The binder covers a patch of helices and strands on a YfiR family protein from Gammaproteobacteria, where nonpolar side chains lie among charged ones, and extends along the target's largely hydrophobic N-terminal stretch.

Target sequence: MYKIIKWTILFATAFLAGAACAQETEERVRSSILSRLPGFVYWPKESDFNLTTTPYRLCIYRDRDYYTFIRGYLRDETVRGLPIEFQFTRDLSDLKACHVAYVGKVSVREIQLIVQRKLVEHTIFVASSEQSAAMGLHIRLFVGASKKFDIEVNQAAFERSGSELKVNFLKHAKKVYPGTTASGGQ

Starting design, a 67-residue minibinder: SESFEEFIAEDAAKSLMEKVARKLYDERGVEEIEIHFEVRDGRLFARVVLESGEVLVFDPFGREVEQ

Structure prediction before any mutation:
């Protein structure tokens, strides 16, 4: 017989959790989002992340200072009970091995290369630059005028990777760039 | 309506609660916990009061720490 673990939340948990986020640095909030993102993705059947024994592979492109920070900050974090595997690289071709790649500081030319080299078919790309989601990366993760993180989502990129964002995450997007299979109407 | 950061923070709190509940069940046979969330230095901590009256504190990643 399955034992049910019971617990009681006696106080306004949402308020306290919200207050904690409001006081955190931009880097801490970004890192929390990146660590939770894979749990909001329906991964394609062929992805090794569907295996519960595969650690979450999170890659940081070119930003050595952020790589050092996030690896230290999340050193004790787990995803599905396993430590996160962090990788730093300056080489775009290495990113195809990642589940998620953070490419926060990329030029327009580098975005074009990521798309042209079909890296978006293998890896979920998260960037910050204004054009990144519009140009074909999966998620633009940015701090807007509100001083809080928001997202833009490119559905065509998710279609290319054979993955899909869960609705409870997607509904928070400030903008969704439509998929390539827009029904009938252009 | 809930902002994106509030959504992420709520998910983090649920994850911490689940980690703590599983740990206490596995290590001590505790089936029911009283949990309170608190912010220390901008980070979310969990304070648990056991039936014995013992108080345990867990960091954002579910590790037991000193009070």
């Amino acid at each position: 017989m399955y034992k049910i673990i019971k617990w009681t939340i006696l106080f306004a948990t949402a308020f306290l959790a919200g207050a904690a986020c409001a006081q955190e640095t931009e880097e801490r909030v970004r890192s929390s989002i990146l660590s939770r993102l894979p749990g909001f993705v329906y991964w394609p059947k062929e992805s090794d992340f569907n295996l519960t024994t595969t650690p979450y592979r999170l890659c940081i492109y070119r930003d050595r200072d952020y790589y050092t920070f996030i690896r230290g900050y999340l050193r004790d974090e787990t995803v599905r009970g396993l430590p996160i595997e962090f990788q730093f690289t300056r080489d775009l071709s290495d990113l195809k091995a990642c589940h998620v790649a953070y490419v926060g500081k990329v030029s327009v030319r580098e975005i074009q290369l990521i798309v042209q080299r079909k890296l978006v078919e293998h890896t979920i790309f998260v960037a910050s630059s204004e054009q990144s989601a519009a140009m074909g990366l999966h998620i633009r993760l940015f701090v807007g005028a509100s001083k809080k993180f928001d997202i833009e989502v490119n559905q065509a990129a998710f279609e290319r990777s054979g993955s899909e964002l869960k609705v409870n995450f997607l509904k928070h997007a400030k903008k969704v760039y439509p998929g390539t299979t827009a029904s009938g109407g252009q | 309506s809930e902002s994106f950061e509030e959504f992420i923070a709520e998910d983090a709190a649920k994850s911490l609660m689940e980690k703590v509940a599983r740990k206490l069940y596995d290590e001590r046979g505790v089936e029911e916990i009283e949990i309170h969330f608190e912010v220390r230095d901008g980070r979310l901590f969990a304070r648990v009061v056991l039936e014995s009256g013992e108080v345990l504190v867990f960091d954002p990643f579910g590790r037991e720490v000193e009070q």

Every structure here, and every gain, loss or tie in binding, is a computed estimate rather than a measurement. Each variant makes one substitution in the incumbent, the best design so far, and is compared with it.

The F4Y variant is predicted to be a much weaker binder than the incumbent. On the binder's first helix, F4 nestles among target I33, F149, I151, F169 and H172. Tyrosine keeps most of these neighbours but loses F149, and the pose shifts. This largely nonpolar pocket seems to have no place for an added hydroxyl.

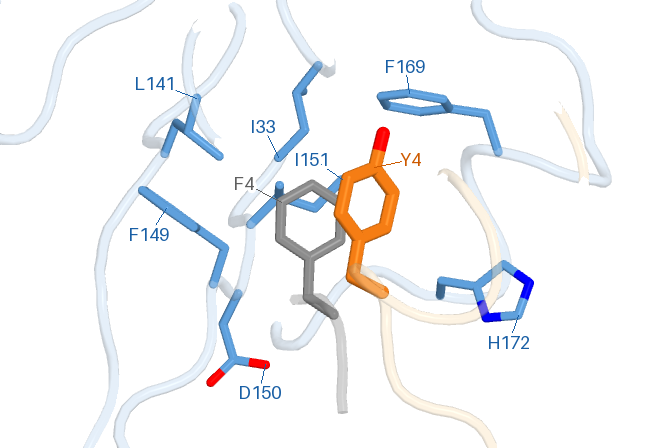
F4Y among target I33, F149, I151, F169 and H172, with the old side chain gray, the new one orange and target residues blue. Each close-up shows one of several predicted models, with close polar atoms joined by dashes; a bond that most other predictions lack is treated as absent in the text.

The Y25W variant probably binds about as strongly. Y25, further along the same helix, rests against target K3 and I5. Tryptophan finds no lasting partner, and binder E34 and H36 lose touch with target L10. Since the outcome hardly moves, these contacts appear to contribute little at this stage.

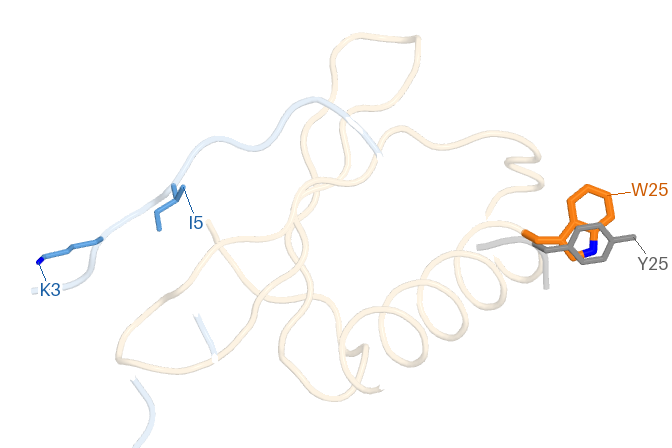
Y25W with target K3 and I5.

With R22F, the binder's predicted hold on the target is neither tighter nor looser. R22, also helical, has no steady partner, whereas phenylalanine meets target Y2. Binder Y25 picks up target M1, while binder E34 loses target L10. An extra aromatic contact near the tip of the target chain is evidently not enough.

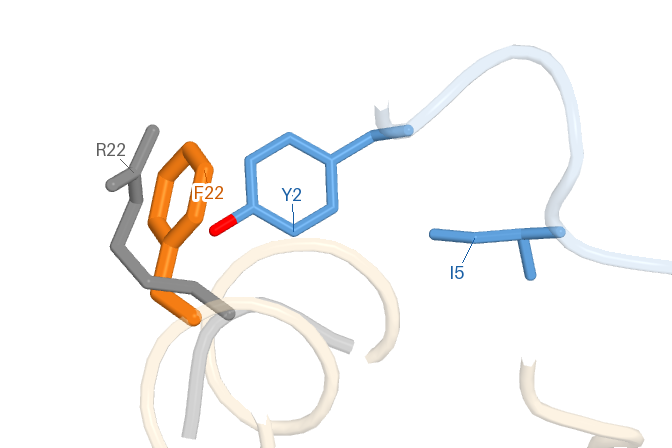
R22F with target Y2 and I5.

For I33F, the takeaway is that predicted binding improves. Binder I33, in the loop just before the first strand, leans on target W7. The pose shifts, and phenylalanine lies against target I4 while its backbone hydrogen-bonds to that of I5. The ring may help align the target's N-terminal stretch for strand pairing. I33F is carried forward in the new incumbent.

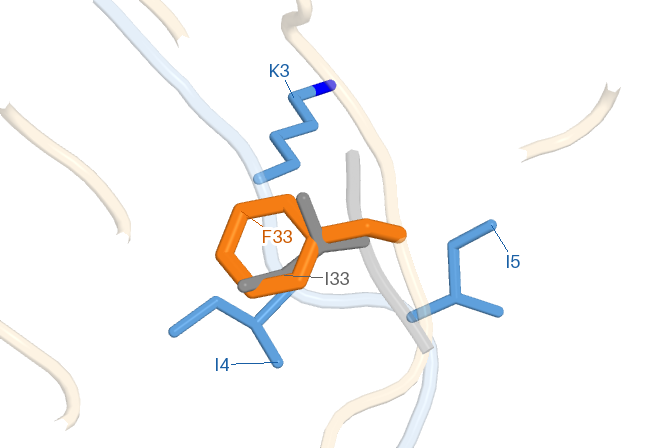
I33F with target K3, I4 and I5, the old binder laid onto the new pose.

Set against this incumbent, F37R underperforms in the prediction. F37, on the binder's first strand, touches target W7 and I9 and forms backbone hydrogen bonds with T8 and L10. Arginine holds none of these, and the pose shifts. A flexible, charged side chain is probably a poor partner for that nonpolar surface, and the backbone pairing here is lost along with the ring.

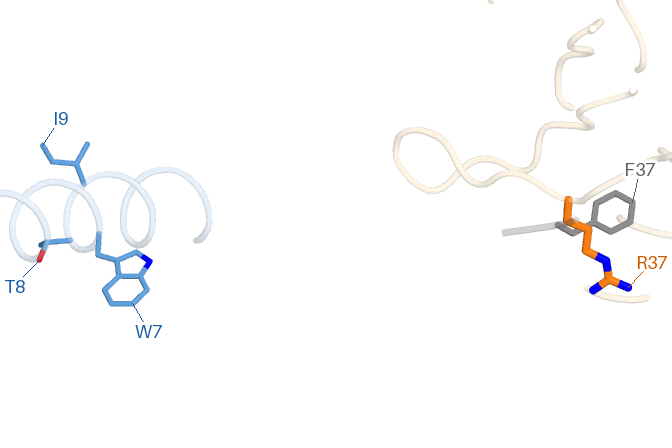
F37R with target W7, T8 and I9.

The F33K variant is modelled as a weaker binder than the incumbent. Binder F33 loses both its contact with target I4 and its backbone bond to I5, leaving a lysine that only grazes Y2 and K3 in a shifted pose. Together with the isoleucine comparison, this suggests that a broad nonpolar face suits the position.

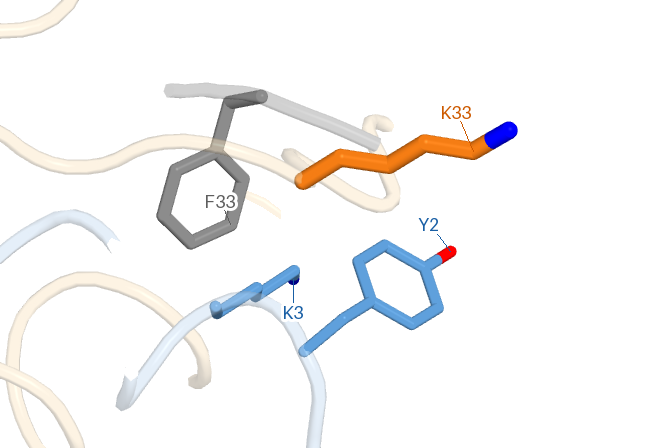
F33K with target Y2 and K3, the old binder laid onto the new pose.

The F37V variant is expected to bind less strongly. Valine touches target F11 in place of W7 and I9, and the backbone bonds to T8 and L10 disappear. Elsewhere, binder Y25 gains target Y2, and binder D41 loses a hydrogen bond to target R28. Valine is hydrophobic and generally favors strands, so those qualities alone seem insufficient here.

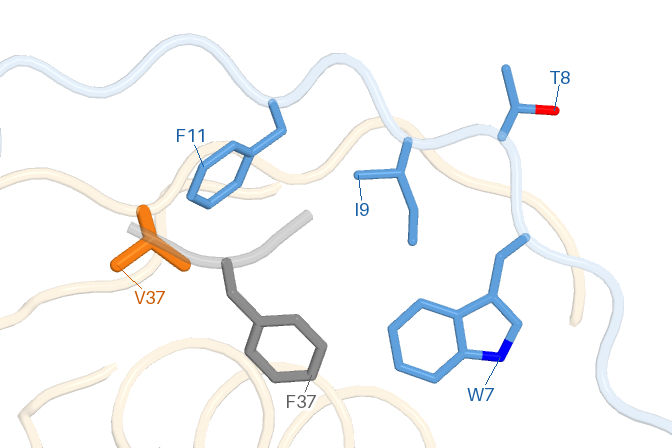
F37V with target W7, T8, I9 and F11.

M17E tightens the binder's predicted hold on the target. M17, on the first helix, makes nonpolar contact with target I4 and W7. Glutamate stays against I4, adds Y2, and hydrogen-bonds to both Y2 and W7. Binder A13 and E34 gain contacts with target W7 and I5 respectively, although binder D11 and S15 each give up a hydrogen bond to target R36.

Tyrosine and tryptophan carry hydrogen-bond donors at their edges, and a carboxylate can accept from both, which plausibly explains the gain. M17E joins I33F in the incumbent.

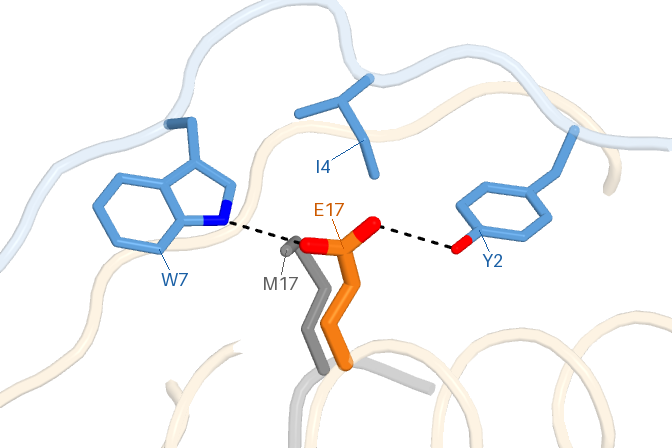
M17E with target Y2, I4 and W7.

The takeaway for F37L is that computed binding deteriorates sharply. Leucine retains target I9 but loses W7 and the backbone bonds to T8 and L10. The pose shifts, and the binder's helix suffers too: E6 and A9 lose target F11, and A13 loses W7. With arginine, valine and leucine all falling short, the flat ring of F37 appears to keep the two chains in register.

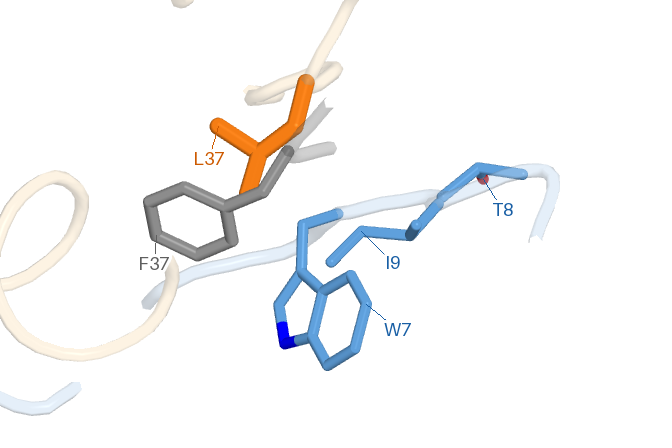
F37L with target W7, T8 and I9.

In the prediction, E10K roughly matches the incumbent. Helical E10 only brushes target I9 and F11, while lysine settles against I9. Reversing the charge has little effect, which suggests that no important electrostatic interaction depends on this position.

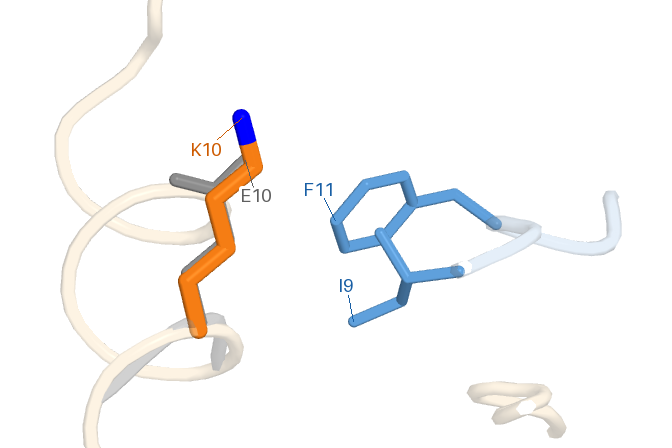
E10K with target I9 and F11.

The F4K variant is predicted to be a far weaker binder than the incumbent. Binder F4 occupies the pocket of target I33, F149, I151, F169 and H172, and with lysine there the complex has no reliable pose, so no new contacts can be described. Burying a charge is generally costly, and like F4Y, this result points to a pocket that disfavors polar groups.

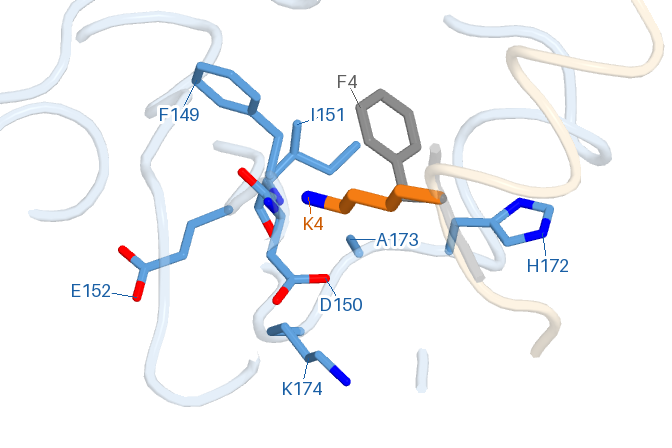
F4K near target F149, I151 and H172, the variant laid onto the earlier design's pose.

The E10Y variant probably binds about as strongly as the incumbent. Where glutamate skims target I9 and F11, tyrosine lies against W7 and I9. Neither lysine nor tyrosine turns closer contact into a gain, so binder position 10 looks like a tolerant edge of the interface.

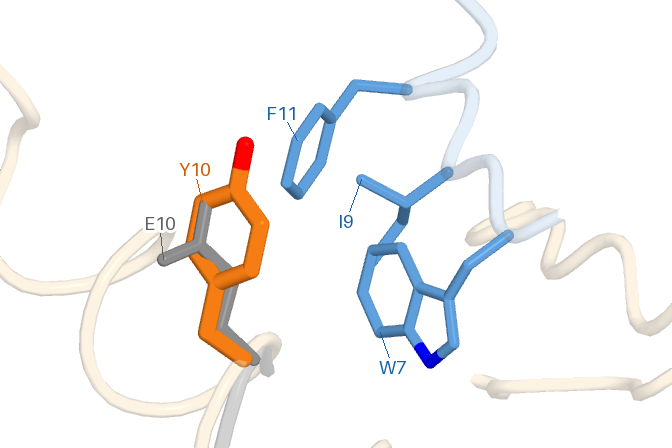
E10Y with target W7, I9 and F11.

S3N leaves the modelled hold on the target essentially unchanged. S3, in the loop ahead of the binder's first helix, just reaches target H172, and asparagine makes similarly faint contact with K148 and H172. Both small polar residues seem to stay outside the neighbouring pocket.

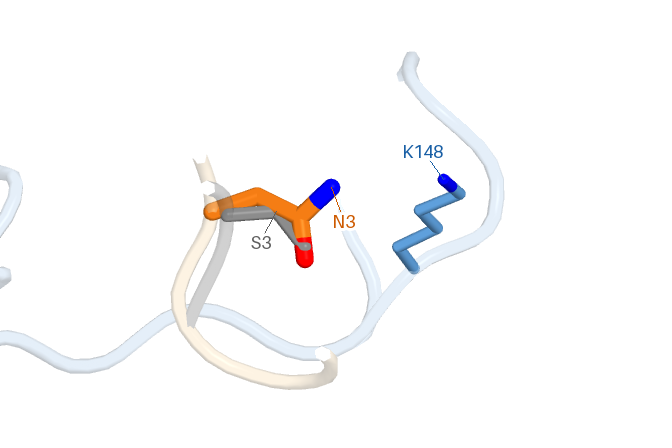
S3N with target K148.

For E6L, predicted binding holds steady. Helical E6 lies against target F11, as does leucine, and the backbone of binder S1 gains hydrogen bonds to target F149 and D150. A more hydrophobic partner for F11 and extra bonds might both be expected to help, so the contacts do not explain the tie.

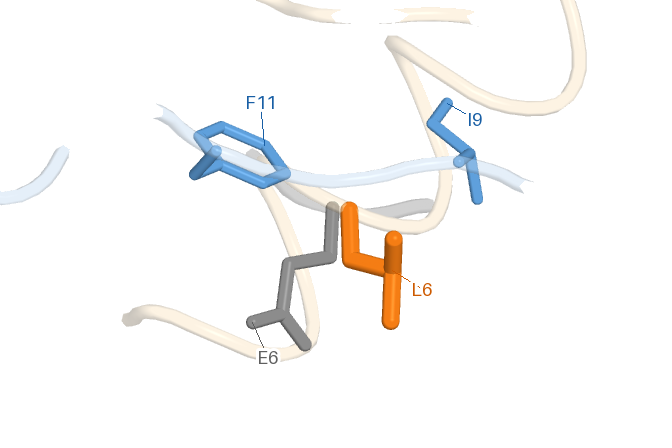
E6L with target I9 and F11.

E31V comes out about level with the incumbent in the calculation. This binder loop residue hydrogen-bonds to target K3 backbone to backbone, and valine preserves the bond. Binder E32 also gains a salt bridge to K3, without evident benefit. The position appears to work through its main chain.

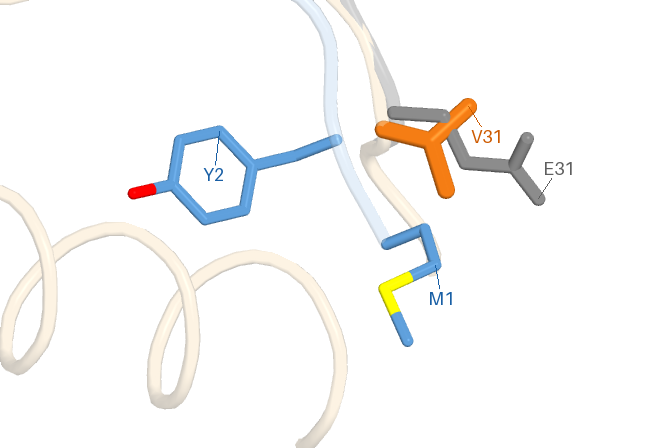
E31V with target M1 and Y2.

The E34Q variant is no different from the incumbent in predicted binding. On the binder's first strand, glutamate and glutamine both rest against target I5 and K6. The two are nearly the same shape, and the negative charge seems dispensable despite the nearby lysine.

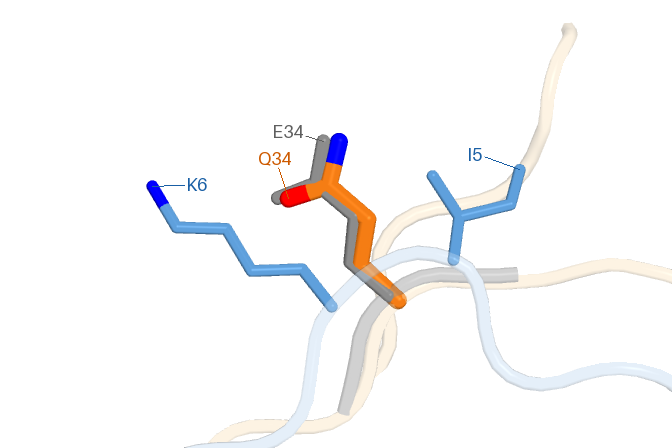
E34Q with target I5 and K6.

The best design overall is I33F/M17E, whose predicted binding is far better than that of the start and whose modelled interface is confident.

Final design: SESFEEFIAEDAAKSLEEKVARKLYDERGVEEFEIHFEVRDGRLFARVVLESGEVLVFDPFGREVEQ

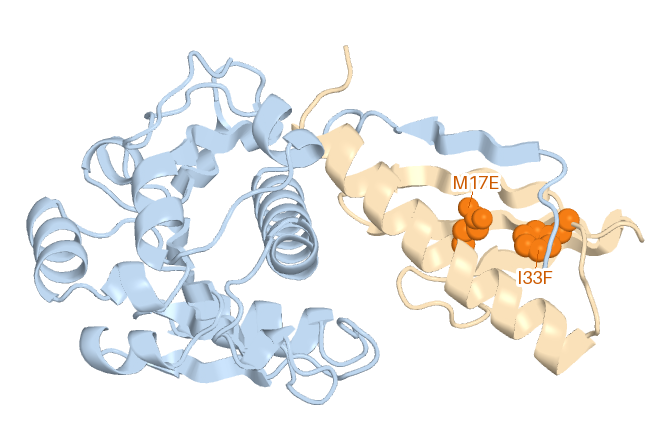
The final complex, with the target pale blue, the binder pale orange and the side chains that differ from the start as orange spheres.

The predictions favor a binder that holds this target in two places. One is the pocket of target I33, F149, I151, F169 and H172, best filled by phenylalanine at binder position 4 among the residues tried. Around it, binder F7 and I8 add nonpolar contacts, and binder D11, K19 and R63 form salt bridges with target R36, E77 and D76 respectively, though none of these is tested by substitution.

The other is the target's N-terminal stretch, which pairs with the binder's backbone between positions 31 and 39. Here the predictions favor phenylalanine at binder 33, against target Y2 and I4, and at binder 37, against target W7 and I9. They also favor glutamate at binder 17, hydrogen-bonded to target Y2 and W7.

The substitutions to avoid, by these estimates, are polar or charged groups at binder 4, lysine at 33, and arginine or smaller aliphatic residues at 37. Binder positions 3, 6, 10, 22, 25, 31 and 34 tolerate the changes tried, but added contacts there bring no clear predicted gain.